Recognition of ClpS by a designed minibinder

An exposed strand next to a helix poses a mixed chemical problem. Its backbone needs hydrogen-bond partners, the nonpolar side chains nearby need cover, and the surrounding charges need either water or a countercharge. Such a site on the ATP-dependent Clp protease adapter protein ClpS from Synechococcus sp. is the target of a 76-residue minibinder. All structures and effects described here are predictions from a structural model, plausible but not confirmed by experiment.

Target sequence: MAVETIQKPETTTKRKIAPRYRVLLHNDDFNPMEYVVMVLMQTVPSLTQPQAVDIMMEAHTNGTGLVITCDIEPAEFYCEQLKSHGLEQQH

Starting binder sequence: MQVVIVADNLSEEQAAEAIREILARLSGFEIERLSENVLYIFPDDKRRKYLLVRDENGRYTIVIVDADGPFPEDYQ

Here is the predicted structure of the unmutated complex.
């Protein structure tokens, strides 16, 4: 058994990671801005109020606002939660 | 409010890994290939649907939307 050296460090990461997903809030002309902020904060606990306001304003101004970037599992979880509070309540 | 999940500017390797991860989480699904550059995944549970698009530069975008919503053509 040959144990004298390790061939090479395995630091190459070209195949390492599933992509990070952007959860995007699209502009909504019917919901009050304060409601959007409240839903964001209730759904994504890591968001502070200033962050939620910034996201809402970005959606209003640019058409979409970036809520969070994360792995697919949490992204789908946040999407489901946002849908249950906001998307399902659209008229 | 409408919510869309996007991963864009992906290499082929990143896209393949992402799709593998998506499919591994699904108990059942159907795949519909519309072209060499456009592929849809429809989970049997009908909660979400997935779009995989390859652009002219060979880069991939994955779009995830609610099953009731349209696939946004503005991501093509």
């Amino acid at each position: 058994m040959a144990v004298e050296t390790i061939q090479k460090p395995e630091t190459t990461t070209k195949r390492k990671i599933a992509p990070r997903y952007r959860v995007l809030l699209h502009n909504d002309d019917f919901n009050p801005m304060e409601y959007v902020v409240m839903v964001l904060m209730q759904t994504v606990p890591s968001l502070t109020q200033p962050q939620a306001v910034d996201i809402m304003m970005e959606a209003h101004t640019n058409g979409t606002g970036l809520v969070i970037t994360c792995d697919i599992e949490p992204a789908e979880f946040y999407c489901e939660q946002l849908k249950s509070h906001g998307l399902e309540q659209q008229h | 409010m409408q919510v869309v999940i996007v991963a864009d500017n992906l290499s082929e390797e990143q896209a393949a890994e992402a799709i593998r991860e998506i499919l591994a989480r699904l108990s059942g699904f159907e795949i519909e290939r519309l072209s060499e550059n456009v592929l849809y995944i429809f989970p049997d549970d009908k909660r979400r649907k997935y779009l995989l698009v390859r652009d002219e530069n060979g880069r991939y975008t994955i779009v995830i939307v609610d099953a009731d919503g349209p696939f946004p053509e503005d991501y093509q």

At the start, the binder's first strand pairs its Gln2, Val4 and Val6 backbone with target His26, Leu24 and Arg22. Binder Val3 and Ile5 lie against the target helix around Cys79, while binder Arg25, Arg48 and Tyr50 engage target Glu76. Each mutant is made from, and compared with, the best design so far, called the current lead. All substitutions are in the binder.

1. Val4 to Leu probably gives a poorer predicted binder, and the starting design remains the current lead. Backbone pairing persists, but the side chain shifts from target His26 to Leu24, and binder Arg25 loses contact with target Glu73. Leucine lacks the beta branching that suits valine to a strand, which may be the cost.

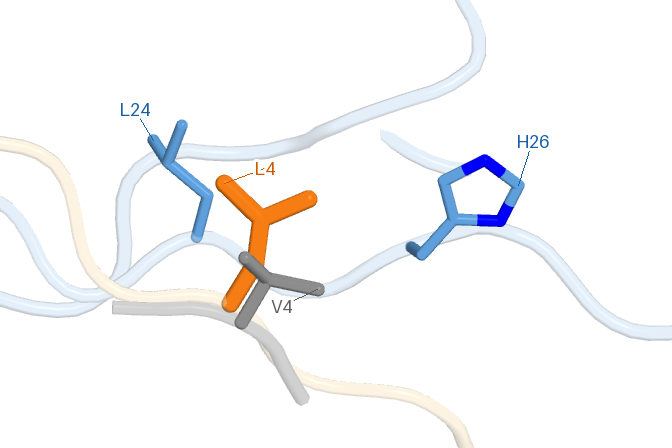
Binder Val4 to Leu, with the old side chain in gray, the new one in orange, and target Leu24 and His26 in blue. In every panel, a dashed line is a polar contact in that particular model; the text follows the consensus of the predictions, so the two can differ.

2. Ala18 to Gly improves predicted binding, and this mutant becomes the current lead. The alanine, in the binder's first helix, rests against target Pro19, whereas glycine only grazes Pro19 and Tyr21. Binder Ile64 also parts from target Ile72. Only contact losses are evident, so they do not explain the gain.

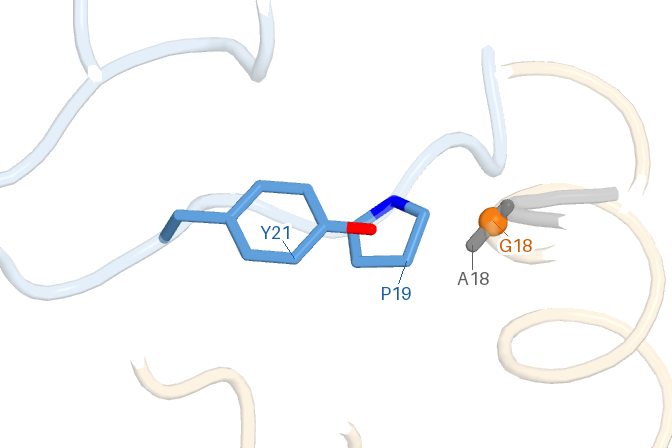
Binder Ala18 to Gly beside target Pro19 and Tyr21.

3. With Val4 to Ile and Asp8 to Glu, predicted binding is essentially unchanged, and the current lead stands. Ile4 keeps the backbone pairing but leaves target His26, while binder Val6 loses contact with target Leu24. In the following binder loop, Glu8 preserves the salt bridge to target Arg22, which appears to accept an acid of either length.

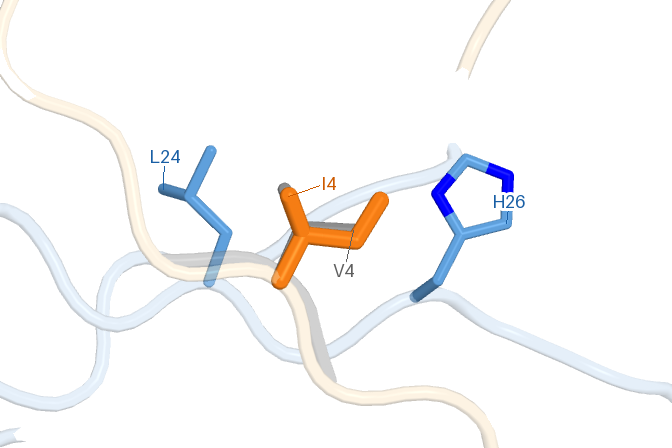
Binder Val4 to Ile with target Leu24 and His26.

4. Combining Asp8 to Glu, Asp66 to Ala and Gly69 to Met yields a better predicted binder, and all three are carried forward. Glu8 still pairs with target Arg22. Ala66, in the fifth strand, gives up a salt bridge to target Lys83 but stays against it. Where the loop glycine has no steady contact, Met69 lies along target Glu88, Gln89 and Gln90. This added surface is a plausible source of the gain, although no mutant isolates it.

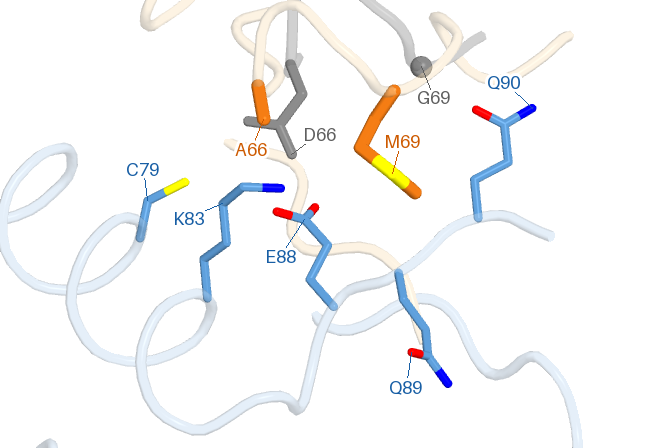
Binder Asp66 to Ala and Gly69 to Met with target Cys79, Lys83, Glu88, Gln89 and Gln90.

5. Val3 to Arg with Arg20 to Gln is predicted to weaken binding greatly, and neither is kept. Arg3 still touches target Cys79 and Leu82 but loses valine's backbone hydrogen bond to target Glu88, and the salt bridge from binder Asp68 to target Lys83 disappears. Binder position 20, in the helix, hardly meets the target in either form. A long, charged side chain in a nonpolar spot is therefore the likelier cause.

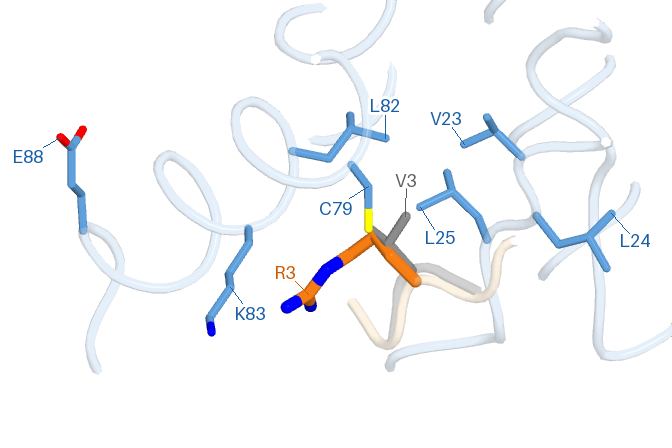
Binder Val3 to Arg among target residues including Leu25, Cys79, Leu82, Lys83 and Glu88.

6. After Val3 to Ile and Val6 to Glu, predicted binding is slightly improved, and both enter the current lead. Ile3 retains valine's contacts with target Cys79, Leu82 and Glu88 while offering a little more nonpolar bulk. Glu6 keeps the strand pairing and the contact with target Leu24, and adds a salt bridge to target Arg22. Either substitution could account for the small gain.

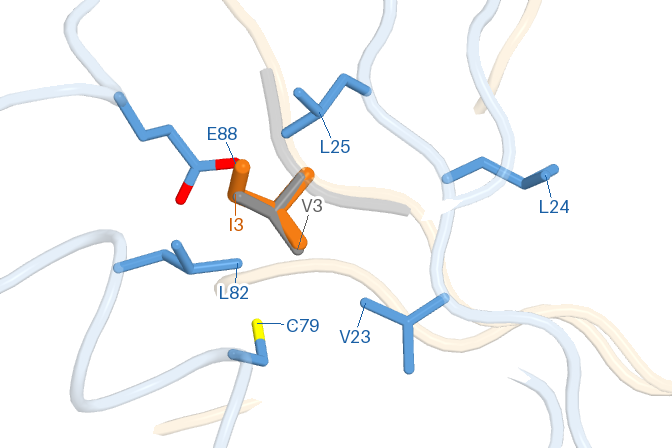
Binder Val3 to Ile among target residues including Leu25, Cys79, Leu82 and Glu88.

7. Glu6 to Asp with Gln14 to Leu is predicted to strengthen binding slightly, and both are retained. The shorter acid still bridges to target Arg22, though it no longer reaches target Leu24. In the binder helix, Gln14 only brushes the target, whereas Leu14 settles against target Ile17, Ala18 and Pro19. Covering this nonpolar loop may outweigh the lost contact.

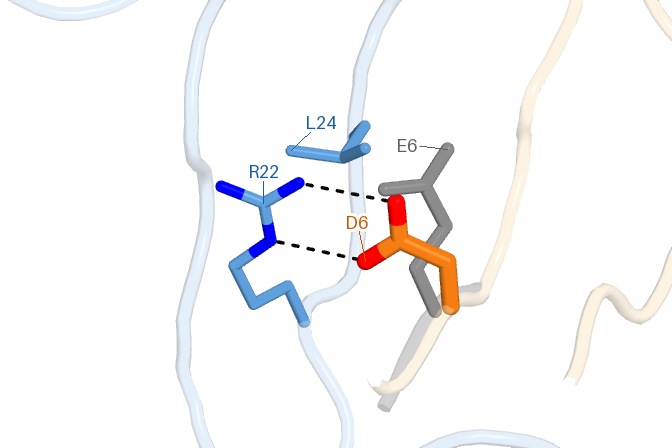
Binder Glu6 to Asp with target Arg22 and Leu24.

8. The mutant carrying Gln2 to Thr and Met69 to His is a poorer predicted binder and is set aside. Thr2 maintains backbone pairing with target His26. His69 hydrogen-bonds to target Glu88 and Gln89 but gives up methionine's packing against Gln89 and Gln90, and binder Arg25 loses its salt bridge to target Glu76. Hydrogen bonds must compete with water and may be poor compensation, though threonine's share is unknown.

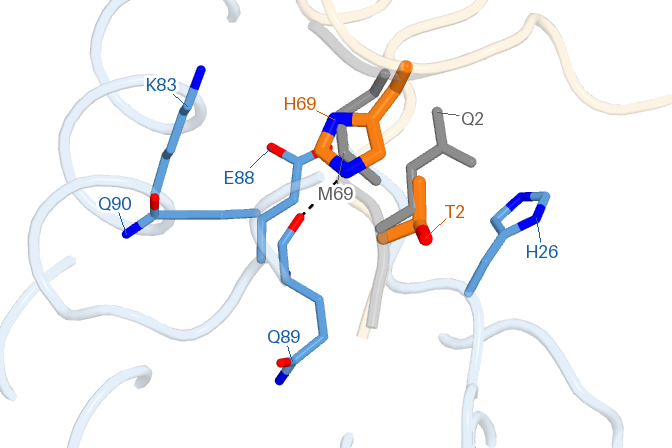
Binder Met69 to His and Gln2 to Thr with target His26, Lys83, Glu88, Gln89 and Gln90.

9. Leu14 to Gln, Glu21 to Gln and Asp68 to Glu together leave predicted binding about the same, so the current lead is unaltered. Gln14 keeps only target Ile17 of leucine's partners, binder position 21 stays peripheral, and Glu68 conserves the loop's salt bridge to target Lys83. A new salt bridge from binder Glu13 to target Lys14 may offset the reduced packing.

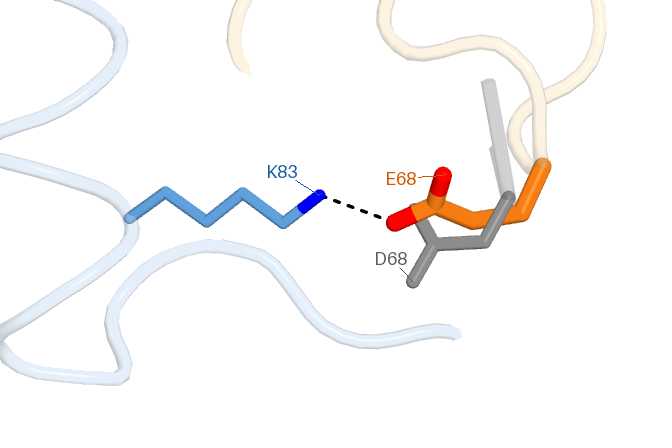
Binder Asp68 to Glu beside target Lys83.

10. Predicted binding is also effectively unchanged by Val4 to Ile with Asn57 to Asp, and neither is adopted. Ile4 holds the strand pairing and touches both target Leu24 and His26, while binder loop position 57 makes no lasting contact before or after. As in mutant 3, isoleucine seems an adequate stand-in for valine, consistent with a preference for beta branching.

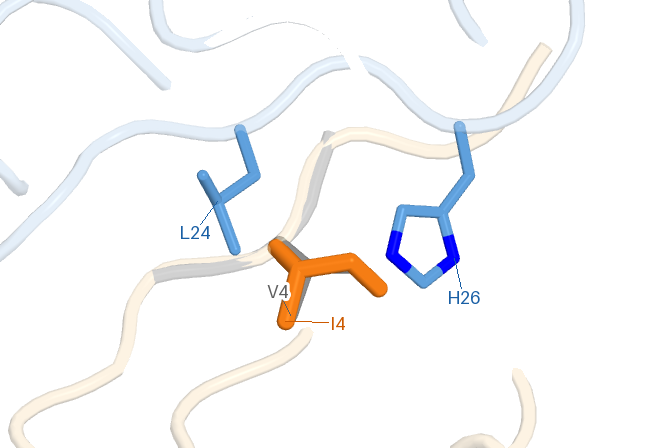
Binder Val4 to Ile alongside target Leu24 and His26.

11. Gln2 to Asn with Asp68 to Tyr produces a far poorer predicted binder, which is not kept. Asn2 preserves the backbone pairing and adds a hydrogen bond to target Gln90. Tyr68 lies against target Lys83 and Leu87 but cannot form aspartate's salt bridge. Binder Met1 also loses contact with target Asn27 and Leu87 and its backbone pairing with Gln89. The missing charge and the shifted N-terminus may both contribute.

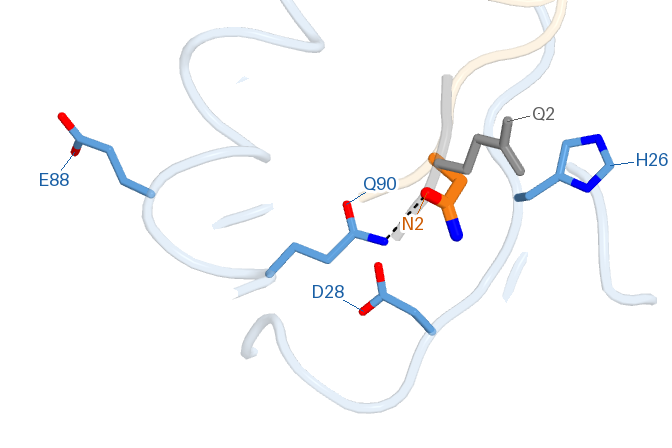
Binder Gln2 to Asn with target His26, Asp28, Glu88 and Gln90.

12. With Met1 to Asn, Asp6 to Tyr and Ala7 to Met, predicted binding is sharply reduced, and the current lead stays. In that lead, Met1 nestles among target Leu25, Val36 and Leu87, Asp6 pairs with target Arg22, and Ala7 touches target Tyr21. The mutant cannot be placed reliably on the target, so its contacts are unknown. Losing a nonpolar anchor and a charge while adding bulk may disrupt the strand's fit.

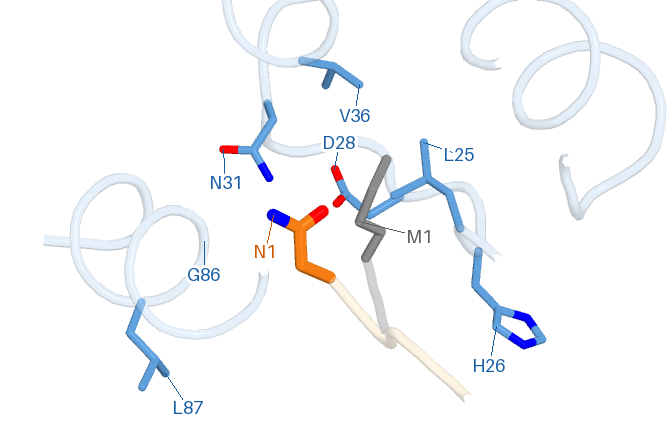
Binder Met1 to Asn with target residues including Leu25, Asp28, Val36 and Leu87.

13. Ala7 to His with Ala66 to Asp is predicted to weaken binding, and both alanines stay. His7 extends beyond target Tyr21 to Ile17, Pro19 and Arg20, but binder Leu10 and Leu14 each lose a contact with that loop. Asp66 regains its salt bridge to target Lys83 yet sits near the like charge of target Glu88. Displaced packing, repulsion or both could outweigh the new interactions.

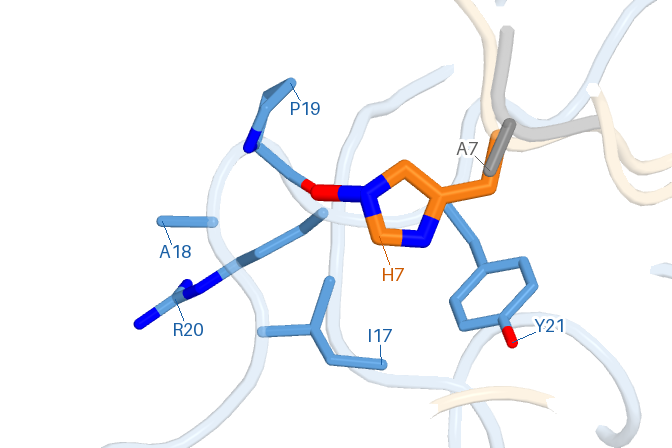
Binder Ala7 to His with target Ile17, Ala18, Pro19, Arg20 and Tyr21.

14. Met1 to Leu makes no appreciable difference to predicted binding, so methionine remains. Leucine leaves target Asn27 and Val36 but still contacts target Leu25 and Leu87 and pairs with the backbone of Gln89. Another nonpolar side chain of similar size apparently serves as well.

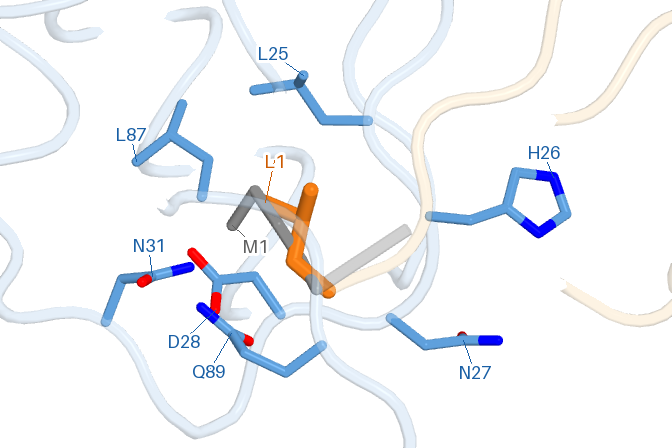
Binder Met1 to Leu with target residues including Leu25, Asn27, Asp28, Leu87 and Gln89.

15. Met1 to Ser, Ile3 to Tyr and Ile5 to Gln together reduce predicted binding greatly, and none is kept. Ser1 hydrogen-bonds to target Asp28 but abandons methionine's nonpolar contacts. Tyr3 bonds to the backbone of the target helix while losing target Glu88. Gln5 remains against that helix but loses target Tyr21. Polar groups probably suit this surface poorly, though their separate costs are unresolved.

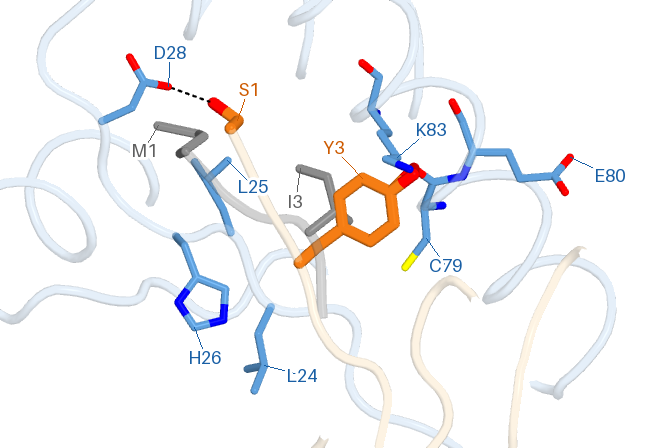
Binder Met1 to Ser and Ile3 to Tyr with target residues including Leu25, Asp28, Cys79, Glu80 and Lys83.

The best design overall is mutant 7, a far better predicted binder than the start, with a confidently modelled interface. Relative to the start it carries Val3 to Ile, Val6 to Asp, Asp8 to Glu, Gln14 to Leu, Ala18 to Gly, Asp66 to Ala and Gly69 to Met.

Final binder sequence: MQIVIDAENLSEELAAEGIREILARLSGFEIERLSENVLYIFPDDKRRKYLLVRDENGRYTIVIVAADMPFPEDYQ

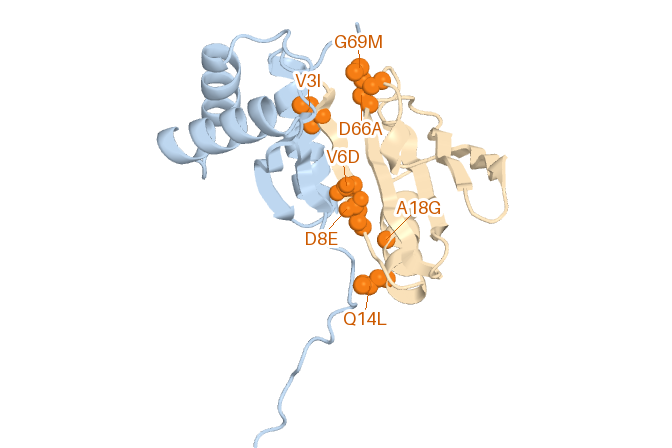
The whole final complex, with the target in pale blue, the binder in pale orange, and side chains that differ from the start as orange spheres.

The predictions favor a binder strand that pairs with target Arg22, Leu24 and His26 and presents nonpolar side chains at alternate positions: methionine or leucine at 1, isoleucine or valine at 3, and isoleucine at 5. Binder position 4 accepts valine or isoleucine, probably in preference to leucine. Acids at binder positions 6 and 8 complement target Arg22, an acid at 68 complements target Lys83, and binder Arg25, Arg48 and Tyr50, never varied, engage target Glu76.

Around this core, the favored binder has Met69 along target Glu88 to Gln90 and small residues at 7, 18 and 66. Its Leu14 covers the target loop at Ile17 to Pro19, although glutamine is tolerated in one combination. Only Gly18 shows its predicted benefit in isolation. The features to avoid, all inferred from combined substitutions, are polar or charged side chains at binder positions 1, 3 and 5, bulk at 7, histidine at 69, and tyrosine in place of the acids at 6 and 68. At this site, new hydrogen bonds do not appear to repay the loss of nonpolar packing or charge pairing.